# Designing a minibinder against an exonuclease

The target was an exonuclease, or possibly one domain of it.

Target sequence: MIKVTKDQFYKLKFETEYIIKVNQDDTNICGKAHKVLHSLKEIESDFIAVQNLMDDNISSVYIEDYTIGQIRDLMRYIK

Starting binder, 93 residues: QDENFVLVREVVLEGVDPERFVRIARLLARILGDEVREIDPNGTADLDIYEDDNGDLAADITIRSPKMPEIVIKARLPKGSTRPTFRTYVRKQ

Folding the sequences together gives this model.
């Protein structure tokens, strides 16, 4: 599990979306990037819910090892 | 409710199925554990997730440190519901 800032999290989400946009013709890259994006959207939804529970702004986002594995798998295909 | 505790906050979430309820409870406990340890490195946040006799899903988060009053968060998701309730209690001094 990795702790990142909100800025780092949204940068990662944006980069994942960009990878999908520029690699539309590559089924393997897009498939892997869509898996990452799905996991990032779940993470986003959950930390927004926790901010509501705490009535406070959370400065950090937690990325699970499963999602880190998906990111590493995607990056192997791009490089 | 326990006579030694005061209810200080209640929040109801929407659109939360059982799997998401467990994820939110685990995330909340982790964040609260990190926050209490900024105040006291020996502070703890303990999470207990269980199903009661009615089939309702429950999550209890207990935050302990000698430097602050004990805090308990009781989360409940009624069977068939997607609207869990999170109640925060603080030990009376």

The target site centred on a largely helical, hydrophobic patch of Ala49, Val50, Leu53 and Met54, extended by Ile58 and Tyr62. Around it lay Ser45, Asp46, Met1, Lys3 and an acidic loop beginning at Asp55. The binder met this surface with its first helix and with strand residues Arg9, Val11, Leu13 and Phe86.

All structures were computer-generated, and binding effects were predicted from them rather than measured. Each variant was made from the best design so far, called the current lead, and mutations always refer to the binder.

## 1. Ile31Val

Ile31Val was a predicted gain for binding. Valine, shorter by a carbon, kept this helix position against target Met54, Ile58 and Tyr62, while binder Leu28 gained contact with target Val50. The smaller side chain may have let the helix settle more snugly. This variant became the current lead.

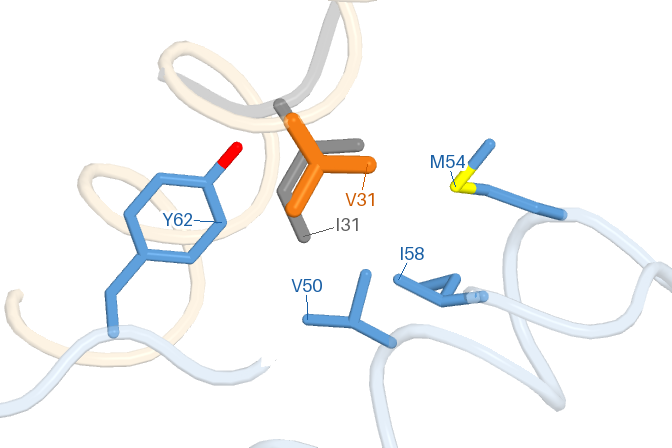
Ile31Val with target Val50, Met54, Ile58 and Tyr62, showing the old side chain in gray, the new in orange and target residues in blue. These views use one predicted model apiece and draw its polar contacts as dashes; the text goes by what most predictions agree on, which may be fewer bonds.

## 2. Val11Asn + Arg23Gln + Leu27Ala

By the model's reckoning, Val11Asn + Arg23Gln + Leu27Ala gave a far weaker binder than the current lead. Asn11 still met target Leu53, but Gln23 lost arginine's salt bridge to target Asp46. Leu27 had covered target Asp46, Val50 and Tyr62, whereas alanine only grazed Val50. The missing charge and hydrophobic bulk probably both mattered.

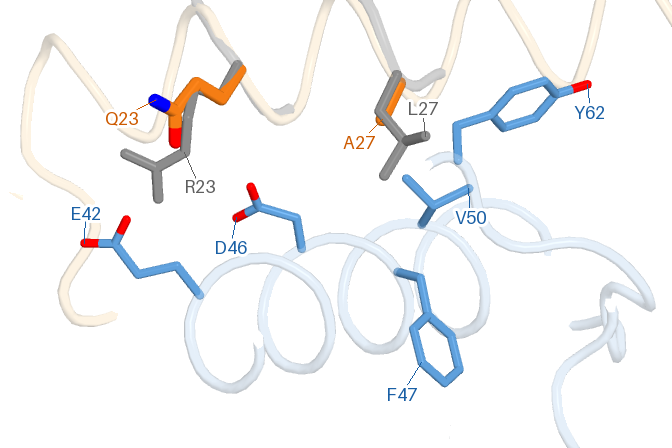
Leu27Ala and Arg23Gln with target Glu42, Asp46, Phe47, Val50 and Tyr62.

## 3. Leu28Ile + Val31Met

Introduced into the binder's helix, Leu28Ile + Val31Met lowered the predicted affinity. Position 28 exchanged target Met54 for Leu53, and position 31 exchanged target Met54 for Val50. Both side chains remained hydrophobic, which suggests that shape mattered too, perhaps through the fit around Met54.

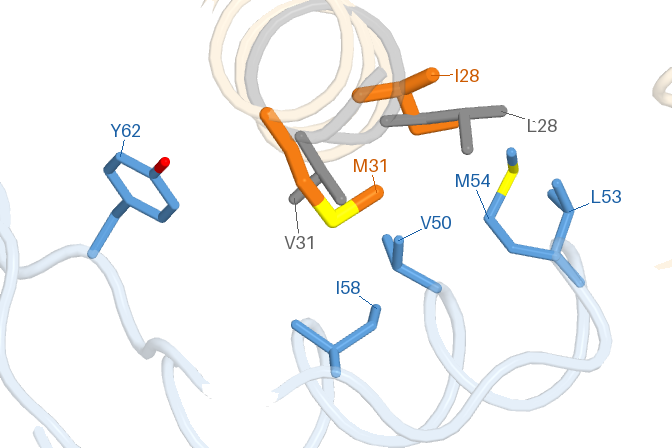
Val31Met and Leu28Ile with target Val50, Leu53, Met54, Ile58 and Tyr62.

## 4. Pro66Ala

The model estimated that Pro66Ala left binding about the same. Neither residue at this loop position made lasting contact with the target, which probably explains the tolerance. The mutation was not kept.

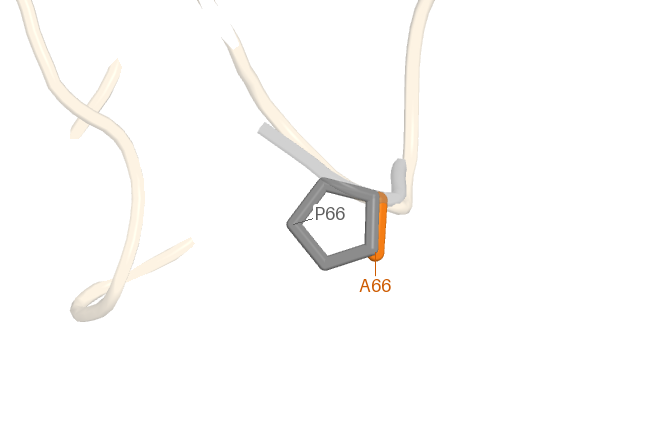
Pro66Ala, with no target residue close enough to draw.

## 5. Ile24Tyr + Arg30Trp

With Ile24Tyr + Arg30Trp, the binder was predicted to fall far behind the current lead. On the helix, Tyr24 retained contact with target Asp46 and Ala49, while Trp30 kept target Met1 but lost Tyr62. Elsewhere, binder Arg20 lost its hydrogen bonds to target Ser45, and binder Arg9 its salt bridge to target Asp55. The bulky rings may have shifted the whole interface.

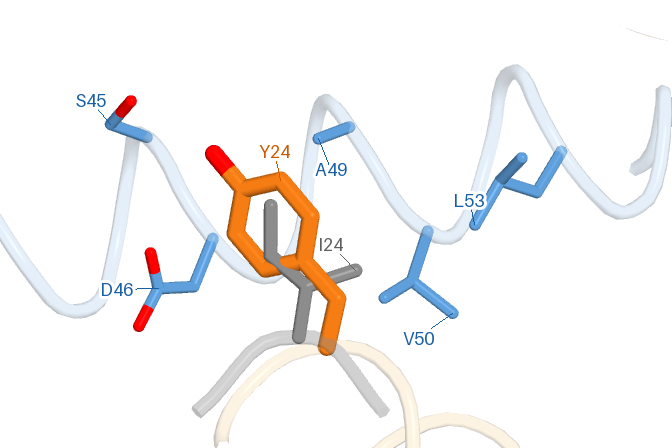
Ile24Tyr with target Ser45, Asp46, Ala49, Val50 and Leu53.

## 6. Leu13Arg + Val31Glu

Leu13Arg + Val31Glu was a large loss for predicted binding. Strand residue Leu13 had rested on target Leu53, and Val31 on target Met54, Ile58 and Tyr62. The variant could not be placed reliably, so its contacts were unknown. Burying a charge without a partner is costly, a plausible problem for either mutation.

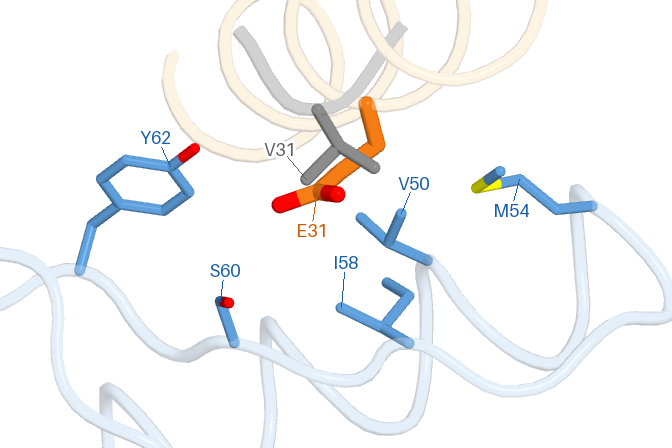
Val31Glu with target Val50, Met54, Ile58, Ser60 and Tyr62.

## 7. Arg30Ile + Asp34Trp + Glu35Ser

As modelled, the Arg30Ile + Asp34Trp + Glu35Ser variant bound far more weakly than the current lead. Helix residue Asp34 had formed a salt bridge with target Lys3 and a hydrogen bond with target Tyr62; tryptophan merely leaned on Tyr62. Ile30 lost that tyrosine and scarcely reached target Met1, while Ser35, like glutamate, only brushed target Met54. The lost polar pairings, including binder Arg9 with target Asp55, probably contributed.

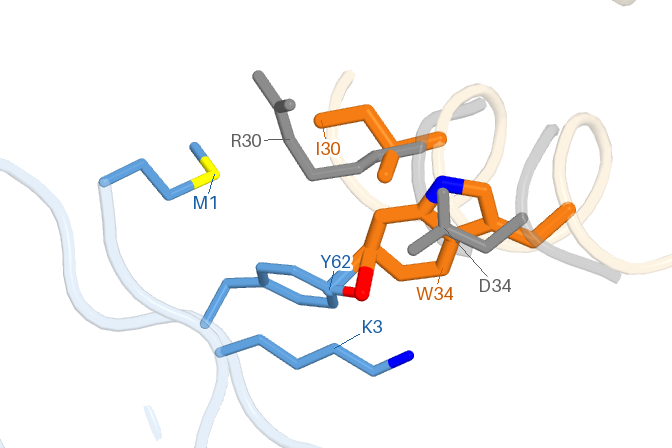
Asp34Trp and Arg30Ile with target Met1, Lys3 and Tyr62.

## 8. Arg20Leu + Leu32Lys + Ile63Val

Together, Arg20Leu + Leu32Lys + Ile63Val severely compromised the computed affinity. Arg20 had hydrogen-bonded to the side chain and backbone of target Ser45 and paired with target Asp46, none of which a leucine side chain can do. Farther along the helix, Lys32 gave up most of leucine's contact with target Met54. Strand position 63 stayed out of the interface, so the helix mutations were the likelier causes.

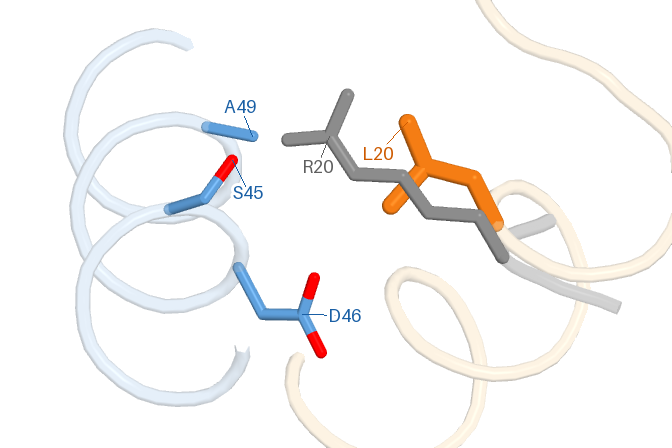
Arg20Leu with target Ser45, Asp46 and Ala49.

## 9. Ile39Leu + Ala58Tyr

The model estimated that Ile39Leu + Ala58Tyr made little difference to binding. Neither helix position 39 nor strand position 58 engaged the target steadily, even with a large ring added at the latter. The current lead stood.

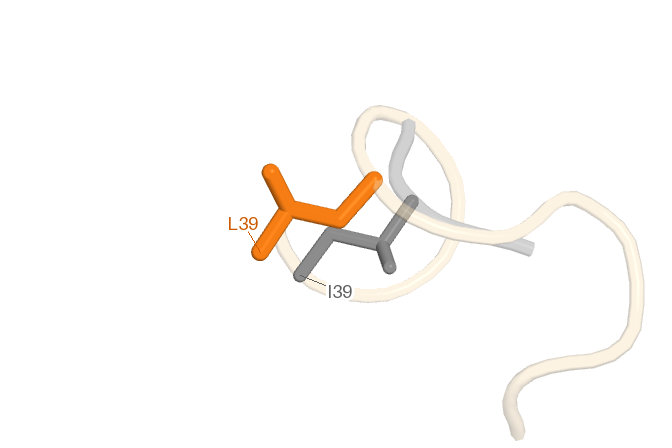
Ile39Leu, with no target residue near enough to show.

## 10. Asp34Leu + Phe86Val

Carrying Asp34Leu + Phe86Val, the binder greatly underperformed the current lead in the predictions. Leu34 lost the salt bridge to target Lys3 and the hydrogen bond to target Tyr62. Val86 still touched target Leu53, though binder Arg9 lost its salt bridge to target Asp55. Removing the carboxylate was again a plausible cause, but the smaller strand residue may have shared the blame.

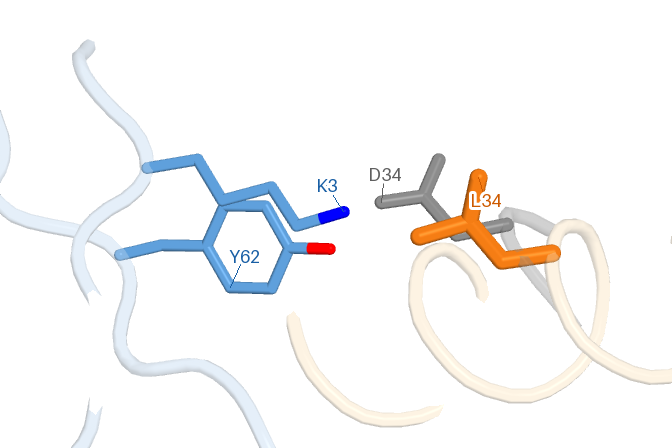
Asp34Leu with target Lys3 and Tyr62.

## 11. Arg9Asn + Asp34Leu + Glu35Met

Arg9Asn + Asp34Leu + Glu35Met was a heavy predicted loss for binding, and no trustworthy complex emerged. Arg9 had hydrogen-bonded to the backbone of target Asn52 and Leu53 and paired with target Asp55; asparagine is shorter and neutral. Glu35 had made little contact, so losing the polar links of Arg9 and Asp34 together seemed the likelier explanation.

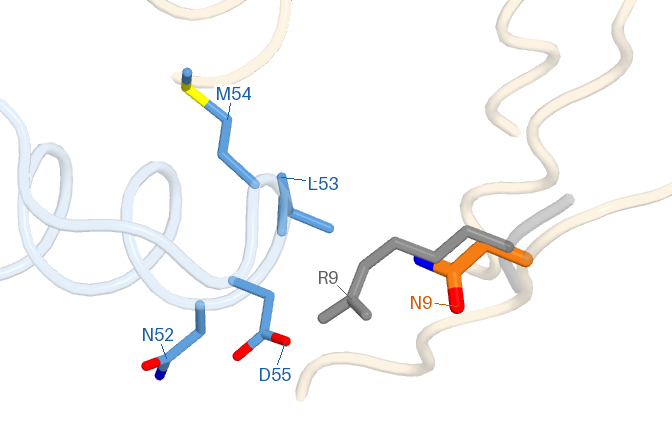
Arg9Asn with target Asn52, Leu53, Met54 and Asp55.

## 12. Leu28Tyr + Phe86Pro

By the model's reckoning, Leu28Tyr + Phe86Pro made a much weaker binder than the current lead. Tyr28 kept target Val50 and Met54 and added Leu53, but Pro86 lost phenylalanine's contact with that leucine. Binder Arg9 also let go of target Asn52 and Asp55. Proline lacks a backbone NH and may have distorted its strand, although crowding by tyrosine could not be excluded.

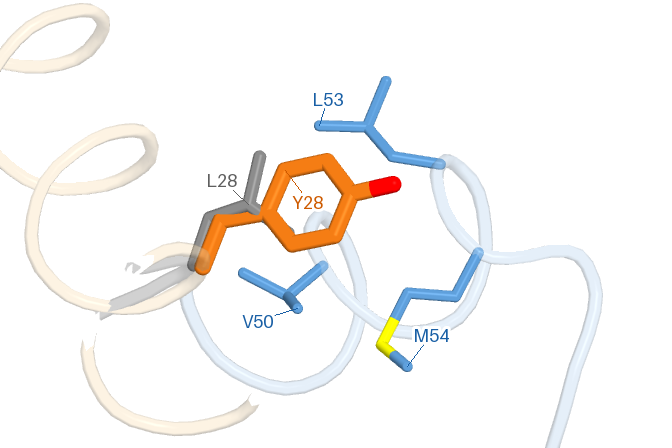
Leu28Tyr with target Val50, Leu53 and Met54.

## 13. Arg9Lys + Arg23Gln + Phe86Tyr

Introducing Arg9Lys + Arg23Gln + Phe86Tyr sharply reduced the expected affinity and left the binding geometry uncertain. The original residues had engaged the target around Asp55, Asp46 and Leu53, respectively. Lysine lacks arginine's broad hydrogen-bonding group, glutamine lacks its charge, and tyrosine adds a hydroxyl to a hydrophobic contact. These modest differences may have added up.

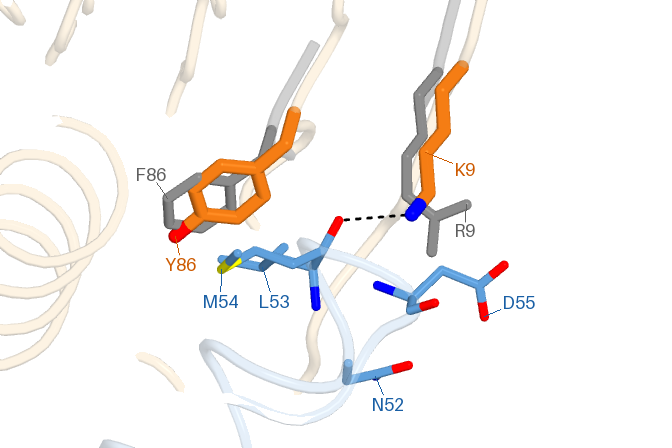
Arg9Lys and Phe86Tyr with target Asn52, Leu53, Met54 and Asp55.

## 14. Glu38Ala

The model estimated that Glu38Ala did not appreciably change binding. Although it lay on the interface helix, position 38 had no persistent target partner before or after. The mutation was not carried forward.

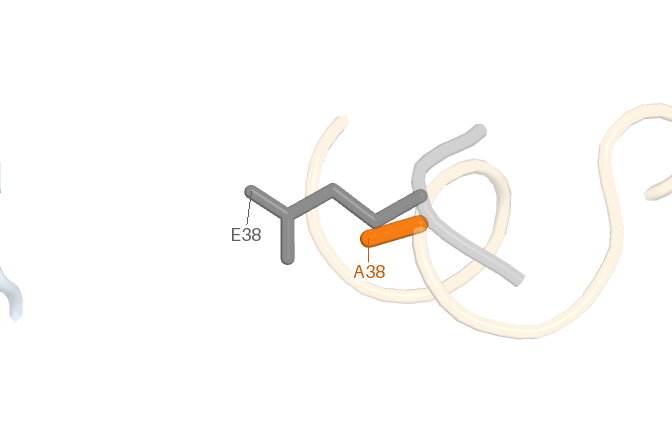
Glu38Ala, with no target residue within drawing range.

## 15. Asp2Ser + Val31Thr + Arg37Lys

With Asp2Ser + Val31Thr + Arg37Lys, the binder was predicted to perform much like the current lead, which was retained. Positions 2 and 37 stayed out of the interface. Thr31 lost target Tyr62 but held Met54 and Ile58. Threonine resembles valine in shape, so a compact, branched side chain seemed acceptable here even with a hydroxyl.

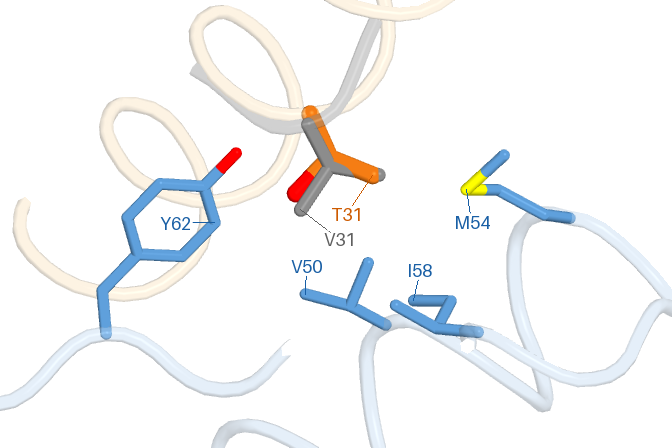
Val31Thr with target Val50, Met54, Ile58 and Tyr62.

## 16. Glu10Lys + Leu32Tyr

Glu10Lys + Leu32Tyr was a gain for computed binding. Tyr32 lay against target Met54, as leucine had, and strand position 10 remained without a regular partner. The new contacts arose elsewhere: binder Arg9 hydrogen-bonded to the side chain of target Asn52, and binder Leu28 and Val31 reached target Leu53 and Val50, respectively. The ring may have adjusted the packing, or the charge reversal may have suited the acidic site from a distance. Both mutations entered the current lead.

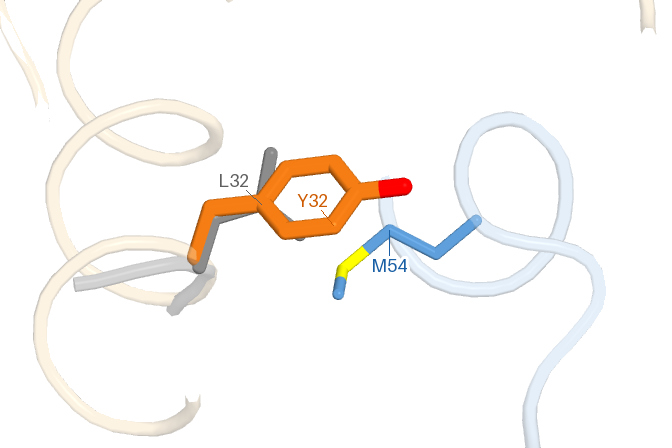
Leu32Tyr with target Met54.

## 17. Glu35Arg + Met68Gln + Ile73Val

As modelled, the Glu35Arg + Met68Gln + Ile73Val variant bound more strongly than the current lead and replaced it. Glu35 had sat near target Asp56, bringing negative charges together. Arginine instead formed a salt bridge with Asp56, hydrogen-bonded to the backbone of target Asn57 and lay against target Met54. Binder Arg9 gained contact with target Met54 but lost its hydrogen bonds to target Asn52 and its salt bridge to target Asp55.

Positions 68 and 73 did not engage the target, so turning repulsion into attraction was the likeliest explanation, though Glu35Arg was never tested alone.

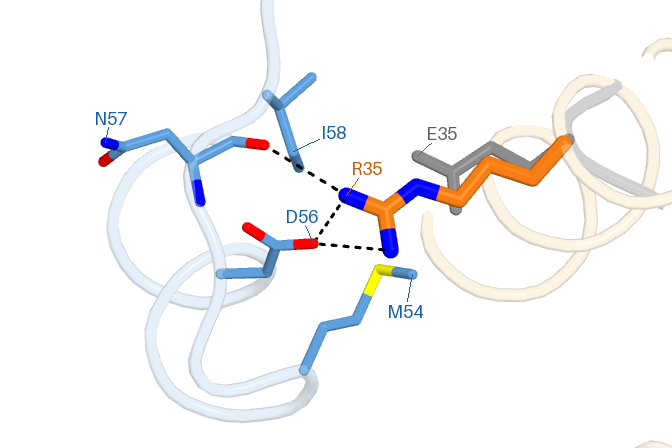
Glu35Arg with target Met54, Asp56, Asn57 and Ile58.

## 18. Glu3Pro + Leu47Ile

Introduced together, Glu3Pro + Leu47Ile roughly conserved the predicted affinity. Loop position 3 and strand position 47 made no sustained target contact in either form, and neither mutation was kept.

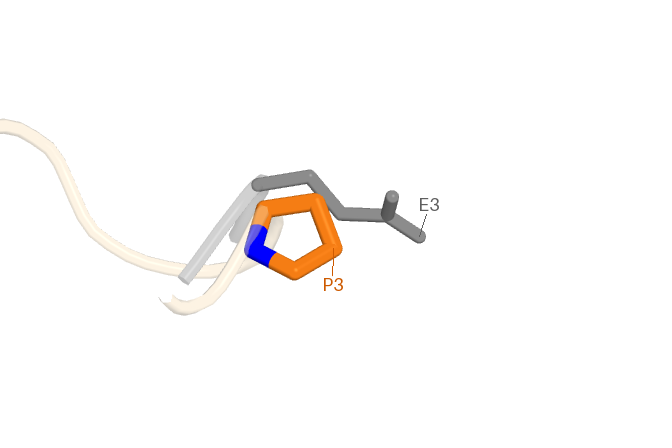
Glu3Pro, with no target residue close enough to appear.

## The resulting design and what the target wants

Variant 17 was the best overall, with predicted binding far better than that of the starting design. It carried Glu10Lys + Ile31Val + Leu32Tyr + Glu35Arg + Met68Gln + Ile73Val.

Final sequence: QDENFVLVRKVVLEGVDPERFVRIARLLARVYGDRVREIDPNGTADLDIYEDDNGDLAADITIRSPKQPEIVVKARLPKGSTRPTFRTYVRKQ

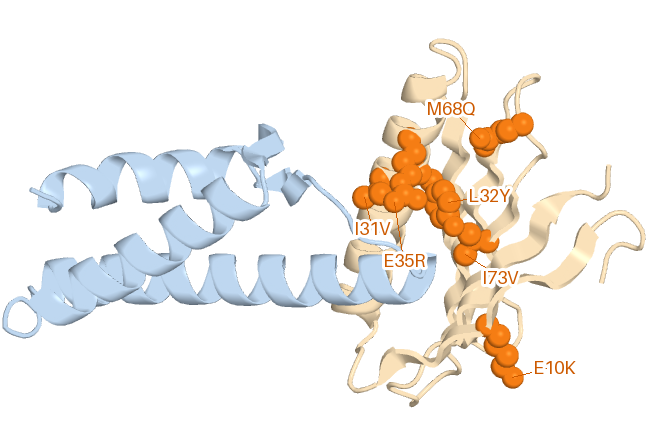
The final complex, with the target in pale blue, the binder in pale orange and side chains that differ from the start as orange spheres.

The predictions favored a closely fitted hydrophobic centre. Binder Leu27, Leu28, Val31 and Tyr32 together covered target Val50, Met54 and their neighbours, while binder Val11, Leu13 and Phe86 gathered on target Leu53. Position 31 did best with a small, branched side chain, and valine there was the only improvement shown in isolation.

Around that centre, the predictions favored complementary polar groups: binder Arg20 and Arg23 by target Ser45 and Asp46, binder Asp34 by target Tyr62, and binder Arg35 by target Asp56. Binder Arg30 covered target Met1 and Tyr62. Binder Arg9 stayed against target Met54 and Asp55, although its salt bridge appeared dispensable once Arg35 was present.

Variants fared poorly when they put charges into the hydrophobic centre, cut Leu27 back, removed the polar partners at 9, 20, 23 or 34, placed large rings at 24, 28 or 30, or replaced Phe86. Those changes all came in combinations, so each is a caution rather than a rule. Mutations confined to positions outside the interface made little predicted difference.